Client: My target is a DUF1798 domain-containing protein from Fictibacillus, possibly just one domain of it: MLGWYTEGHTMNEVLLNKTELLILLLEEAREKFASRGEEAPDFFSEVKPFADKVRDTCDEWLPLAEEFANRTRANYIHGSQISAAAENLQSLSISALQPDMRERRFKDLASSVEYVLHQLRDGLKQDQTK

The starting antibody Fv is: VH: QVQLQESGAELVRPGASVKLSCKASGYTFKRPNINWVKQRPGQGLEWIGNIGIGNGKTNYNQKFKDKATLTVDKSSNTAYIQLSSPTSEDSAVYYCTRRHEVGYYWGQGTTLTVSA VL: DIQLTQSPALMSASPGEKVTMTCSASSSYAANYWYQQKPRSSPKPWIYLASYLISGVPARFSGSGSGTSYSLTISSMEAEDAATYYCQQQSYGTLTFGGGTKLELK

How does it sit?

Consultant: The predictions give it no settled position on the target. Every structure and binding effect here is computed, not measured. Numbering is sequential along each chain, and each variant is compared with the template, the best design so far.

Client: Tell me whether serine in place of VH Thr28, with tryptophan in place of VL Tyr52, gains or loses affinity.

Consultant: It loses predicted affinity. These swaps remove a methyl group in CDR-H1 and enlarge a ring in CDR-L2, but neither design docks reliably, so contacts can't explain the loss.

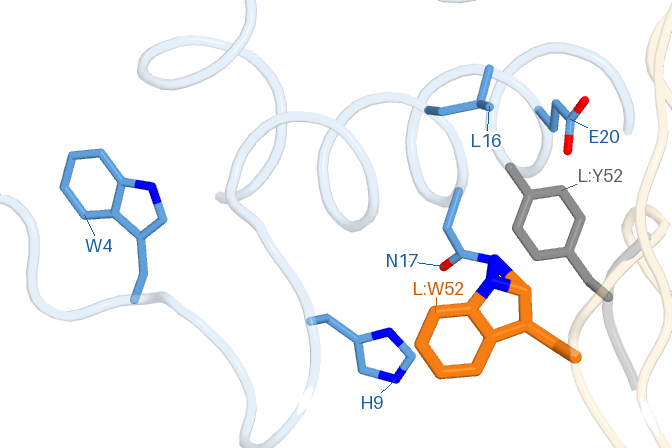
Tryptophan in place of VL Tyr52 near target Leu16, Asn17 and Glu20, with the old side chain gray, the new orange and the target blue. Only one of the repeated predictions is pictured each time, with dashes for its possible hydrogen bonds; the text goes by what most predictions agree on, which may be fewer bonds.

Client: Does proline in place of VL Tyr52 damage the interface?

Consultant: No, binding likely holds about level. Placement stays uncertain with either residue, so I keep the template.

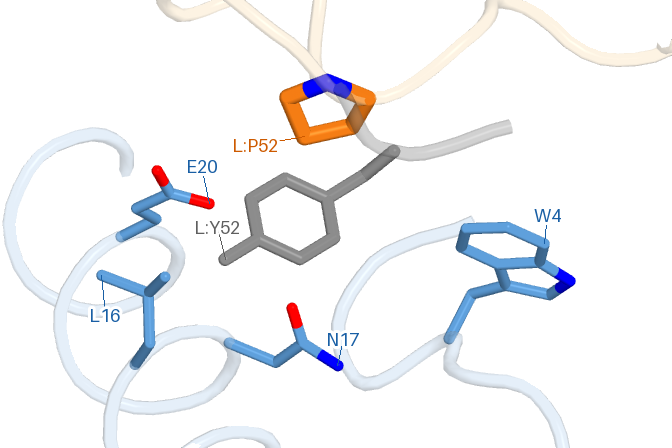
Proline in place of VL Tyr52, with target Leu16, Asn17 and Glu20.

Client: Does isoleucine in place of VH Arg99 sacrifice binding strength?

Consultant: Yes, predicted strength drops. CDR-H3 loses a positive charge, but without a dependable pose I can't name a lost partner.

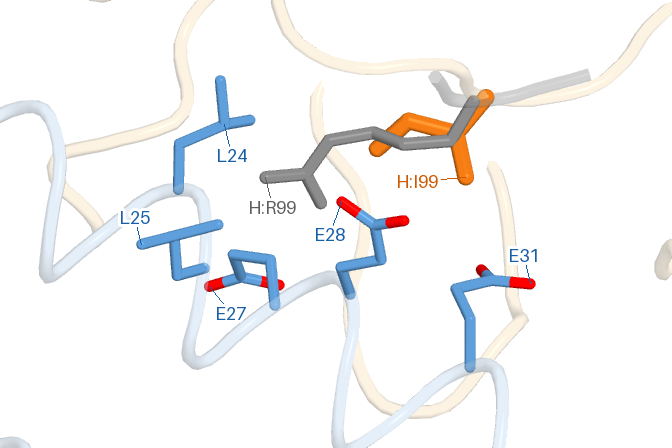
Isoleucine in place of VH Arg99, with target Glu27, Glu28 and Glu31.

Client: Is complex formation favoured or disfavoured by asparagine in place of VH Gly54?

Consultant: Favoured, in the model, and this becomes the template. The binder now settles, with this CDR-H2 asparagine grazing target Ser35, Arg36 and Gly37, where a helix gives way to a loop. So light a touch hardly explains the gain; replacing flexible glycine may steady CDR-H2.

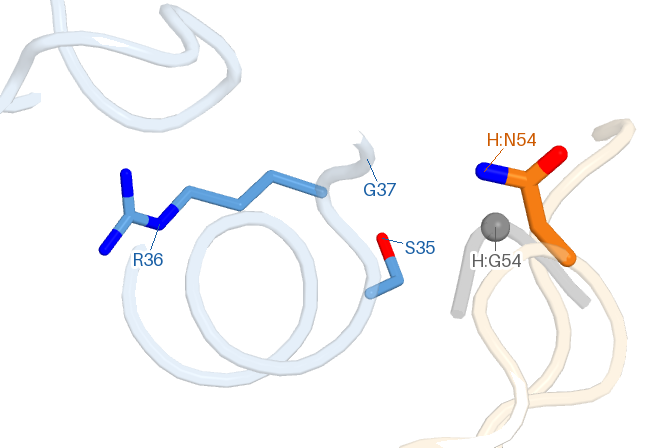
Asparagine in place of VH Gly54, with target Ser35, Arg36 and Gly37.

Client: What happens with asparagine in place of VH Arg31 and serine in place of VL Tyr92?

Consultant: Binding likely goes far down, and the pose becomes uncertain. In the template, the CDR-H1 arginine forms a salt bridge with target Glu46 and rests against Ser35 and Leu97. The CDR-L3 tyrosine lies against target Arg30 and hydrogen-bonds to Ser111. Both replacements have less reach, but I can't apportion the loss.

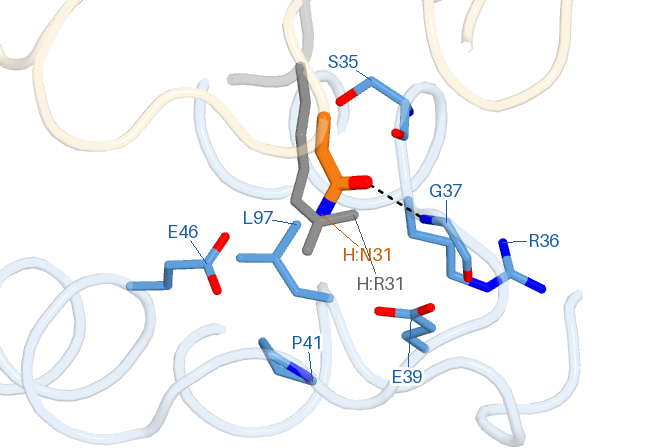
Asparagine in place of VH Arg31, with target Ser35, Glu46 and Leu97.

Client: Does valine in place of VL Leu49 gain or lose affinity?

Consultant: It gains predicted affinity and is carried forward. Both side chains in CDR-L2 meet target Glu20 and Leu24, so the smaller one may simply let its neighbours seat better. VH Arg99 gains a salt bridge to target Glu28, and VL Ser51 hydrogen-bonds to Asn17 and Glu20. Meanwhile VL Tyr52 loses its bond to Asn17, and VH Arg31 leaves Leu97.

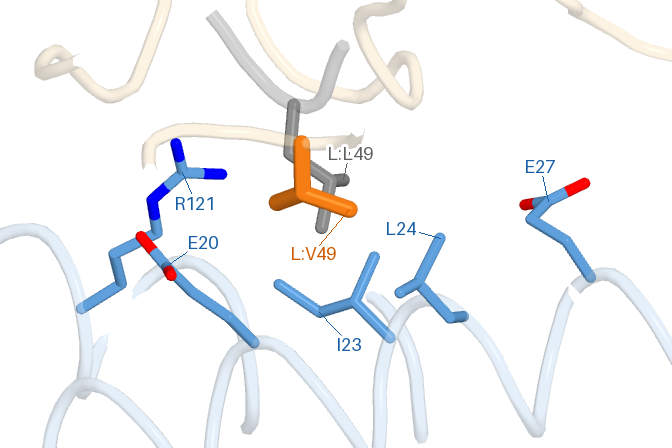
Valine in place of VL Leu49, with target Glu20, Ile23 and Leu24.

Client: Can you tell me whether aspartate in place of VH Arg31, with tyrosine in place of VH Arg99, damages the interface?

Consultant: Yes, binding likely suffers badly, and no clear pose remains. In the template, Arg31 pairs with target Glu46, while Arg99 pairs with Glu28, lies along Glu27 and Glu31, and bonds to the Leu24 backbone. Removing both positive charges and adding a negative one probably suits this acidic surface poorly.

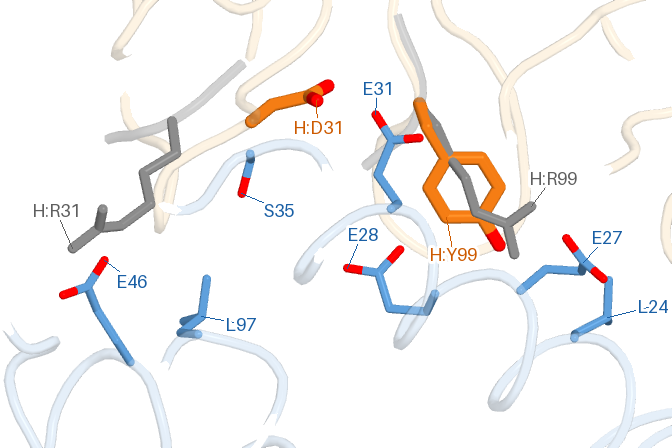
Aspartate in place of VH Arg31 and tyrosine in place of VH Arg99, laid onto the template's pose near target Glu28, Glu31 and Glu46.

Client: Does methionine in place of VL Tyr29 sacrifice strength?

Consultant: No, predicted strength is roughly preserved, and the template stays. This CDR-L1 tyrosine leans on target Glu114, whereas methionine only brushes His118. VL Ser51 also loses its bond to target Asn17, and VL Ser66 its contact with Arg121, at little apparent cost.

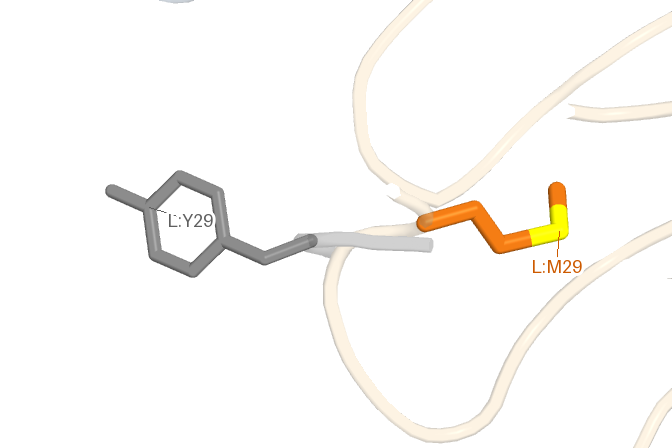
Methionine in place of VL Tyr29, with the old binder laid onto the new pose and no target residue near enough to draw.

Client: Is complex formation favoured by serine in place of VH Arg31?

Consultant: It is strongly disfavoured in the prediction, and the binder no longer settles. Short, neutral serine can't reproduce the salt bridge to target Glu46, which may be anchoring the pose.

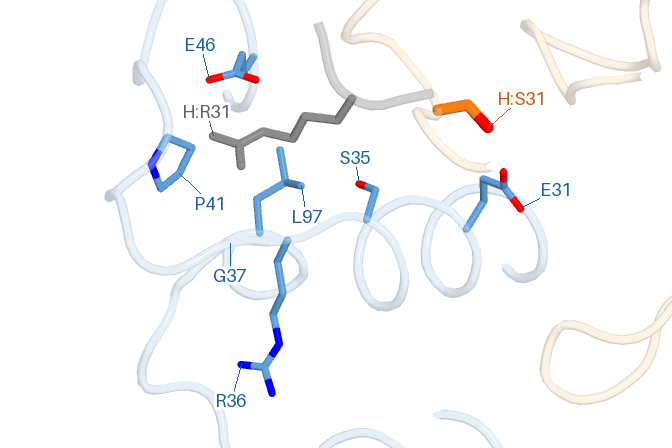
Serine in place of VH Arg31, laid onto the template's pose near target Ser35, Glu46 and Leu97.

Client: What happens with serine in place of VL Tyr29?

Consultant: Binding likely stays put, as does the template. Serine gives up target Glu114 and just skims His118, suggesting the ring contributes little.

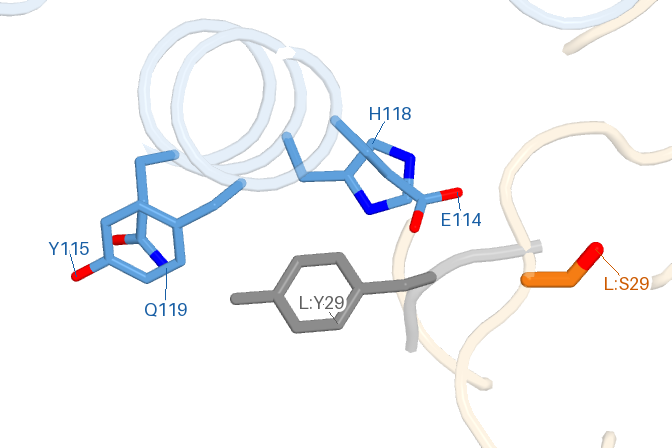
Serine in place of VL Tyr29, with target Glu114 and His118.

Client: Tell me whether serine in place of VH Asn33 gains or loses affinity.

Consultant: It loses a great deal of predicted affinity. This CDR-H1 asparagine hydrogen-bonds to both the side chain and backbone of target Glu31 and sits against Ser35. Serine, probably too short, holds no lasting contact. VH Arg31 also comes off target Ser35, and VL Tyr48 off Leu24.

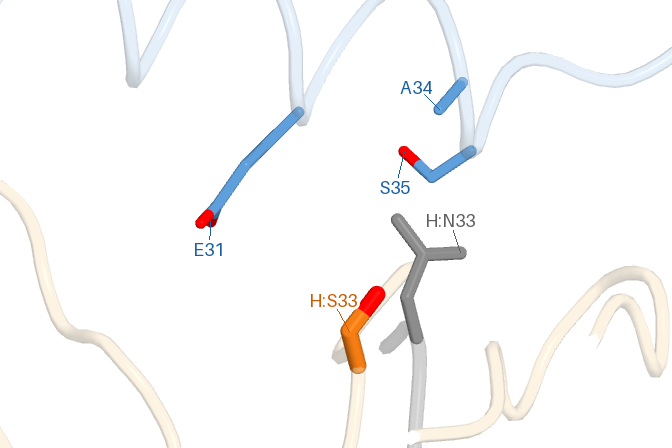
Serine in place of VH Asn33, with target Glu31, Ala34 and Ser35.

Client: Does asparagine in place of VH Arg31, on its own, damage the interface?

Consultant: Yes, binding likely suffers severely. Asparagine touches target Ser35 and Leu97, and its backbone bonds to Ser35, but the Glu46 salt bridge is gone. As with serine, the missing charge and reach seem to matter most.

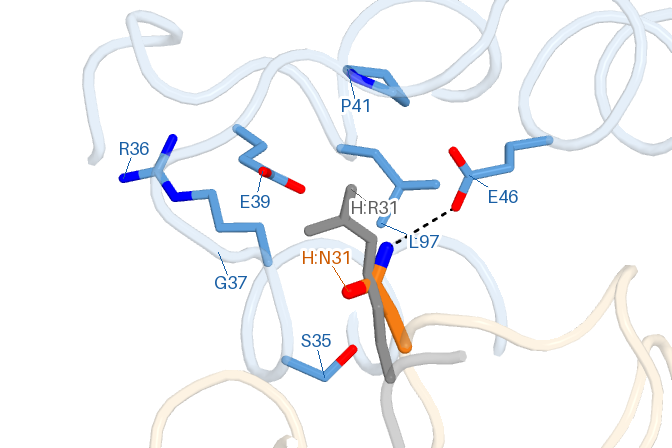
Asparagine in place of VH Arg31, with target Ser35, Glu46 and Leu97.

Client: Does histidine in place of VH Gly52, with leucine in place of VL Ala31, sacrifice strength?

Consultant: No, predicted strength improves greatly, making this the template. In CDR-H2, histidine meets target Ser35, where glycine has no steady contact. In CDR-L1, leucine presses against target Glu27, where alanine only grazes it and Ile23. Both may fill gaps, though neither can take sole credit.

The pose shifts too. VH Arg31 leaves target Ser35 and trades Glu46 for a salt bridge to Glu28. VH Asn33 exchanges its bond to the Glu31 backbone for one to Ser35, and VH Asn55 bonds to the Ser35 backbone.

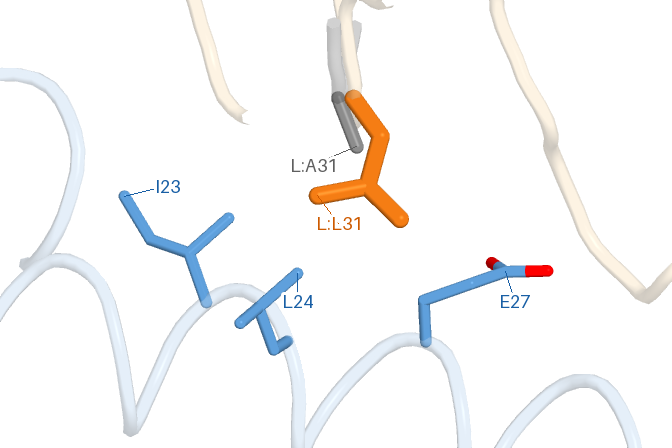
Leucine in place of VL Ala31, with target Ile23, Leu24 and Glu27.

Client: Is complex formation favoured or disfavoured by arginine in place of VL Tyr92?

Consultant: Heavily disfavoured, the model says, with no reliable placement. The tyrosine nestles against target Arg30, Phe106 and Lys107 while its backbone bonds to Glu27. Arginine removes the ring and would bring positive charge to an already basic patch, both plausible costs.

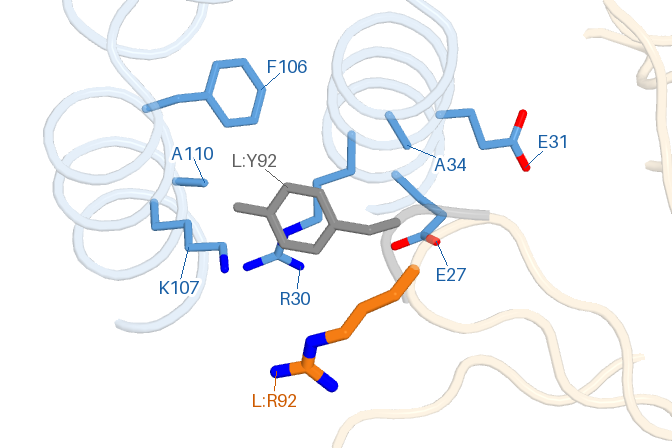
Arginine in place of VL Tyr92, with target Arg30, Phe106 and Lys107.

Client: What happens with lysine in place of VL Tyr29?

Consultant: Binding likely stays about the same, so I keep the template. Tyrosine now only skims target Glu114 and His118. Lysine forms a salt bridge with Glu114 but comes near the like-charged Arg30. These may cancel, or the position may simply matter little.

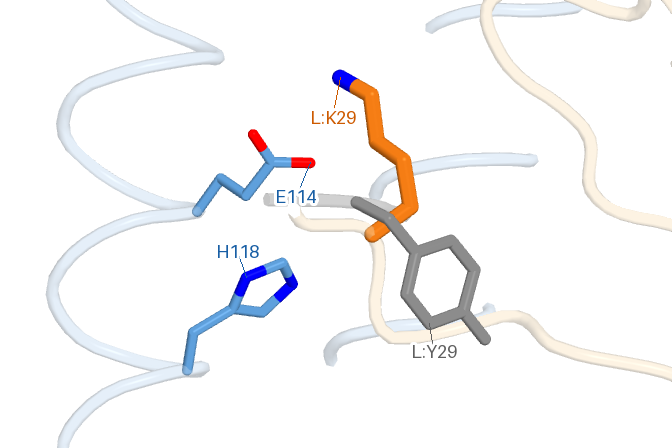
Lysine in place of VL Tyr29, with target Glu114 and His118.

Client: Does methionine in place of VL Leu31, with leucine in place of VL Tyr92, gain or lose affinity?

Consultant: Predicted affinity falls sharply, and the docking becomes unreliable. The swaps alter the packing on target Glu27 and remove the ring from Arg30, Phe106 and Lys107. Given the arginine result, I suspect the missing ring, but methionine may contribute.

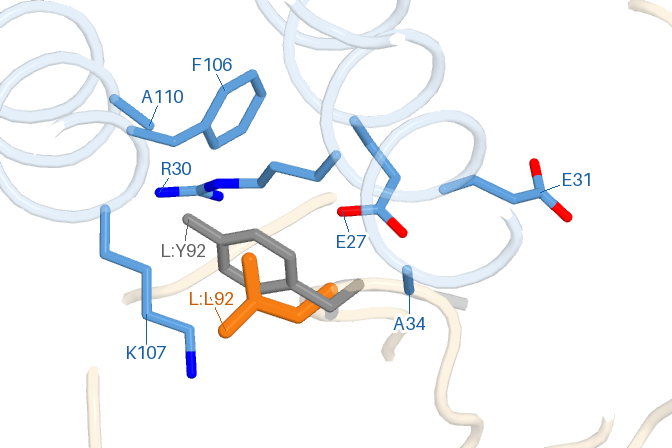
Leucine in place of VL Tyr92, laid onto the template's pose near target Arg30, Phe106 and Lys107.

Client: Does leucine in place of VH Asn33 damage the interface?

Consultant: Yes, binding likely suffers greatly. Leucine is similar in size and touches target Glu31 and Ser35, but can't make asparagine's hydrogen bonds to them. A new salt bridge from VH Arg31 to Glu31 doesn't compensate. Together with serine, this suggests a need for both reach and polarity.

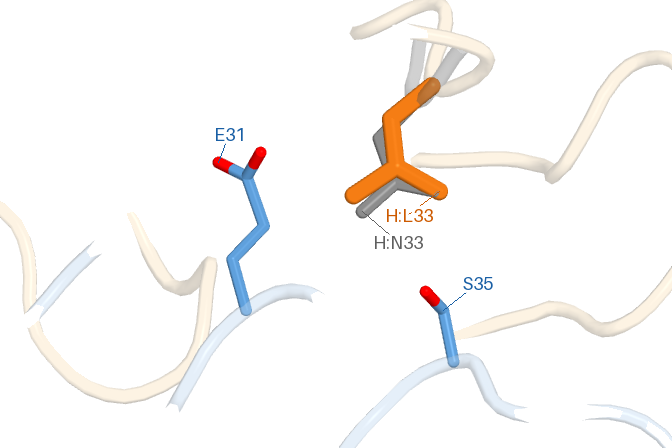
Leucine in place of VH Asn33, with target Glu31 and Ser35.

Client: Which design is best overall?

Consultant: The one carrying VH His52 and Asn54 with VL Leu31 and Val49. It has a well-defined modelled interface and is predicted to bind far better than the start: VH: QVQLQESGAELVRPGASVKLSCKASGYTFKRPNINWVKQRPGQGLEWIGNIHINNGKTNYNQKFKDKATLTVDKSSNTAYIQLSSPTSEDSAVYYCTRRHEVGYYWGQGTTLTVSA VL: DIQLTQSPALMSASPGEKVTMTCSASSSYALNYWYQQKPRSSPKPWIYVASYLISGVPARFSGSGSGTSYSLTISSMEAEDAATYYCQQQSYGTLTFGGGTKLELK

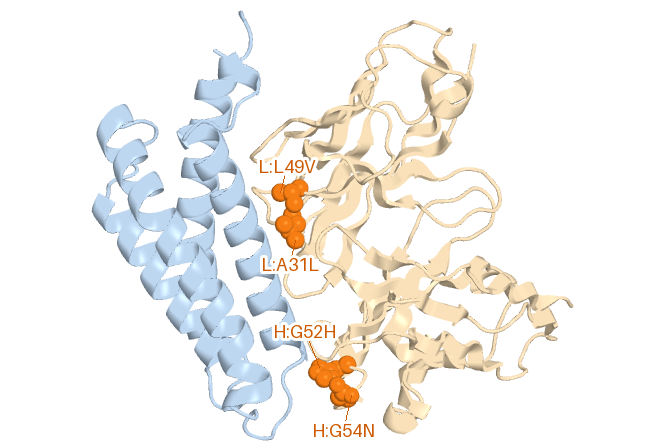
The final complex, with the target pale blue, the binder pale orange and side chains that differ from the start as orange spheres.

Client: What does this target want from a binder?

Consultant: The predictions favour positive and polar side chains along its acidic helix. VH Arg31 pairs with target Glu28, despite nearby Lys53, and VH Arg99 with Glu31. VH Asn33 hydrogen-bonds to target Glu31 and Ser35, with VH His52, Asn55, Lys57 and Asn59 gathered around Ser35. VH Glu101 also pairs with target Lys53, though no swap probes it.

On VL, they favour aromatic Tyr92 against target Arg30, Phe106 and Lys107, compact Val49 against Glu20 and Leu24, and Leu31 against Glu27, the last supported only alongside VH His52. VH Asn54 is preferred to glycine despite making no clear final contact, and VL position 29 is permissive.

They argue against removing either VH arginine's charge, putting a shorter or nonpolar side chain at VH position 33, or giving up the ring at VL position 92.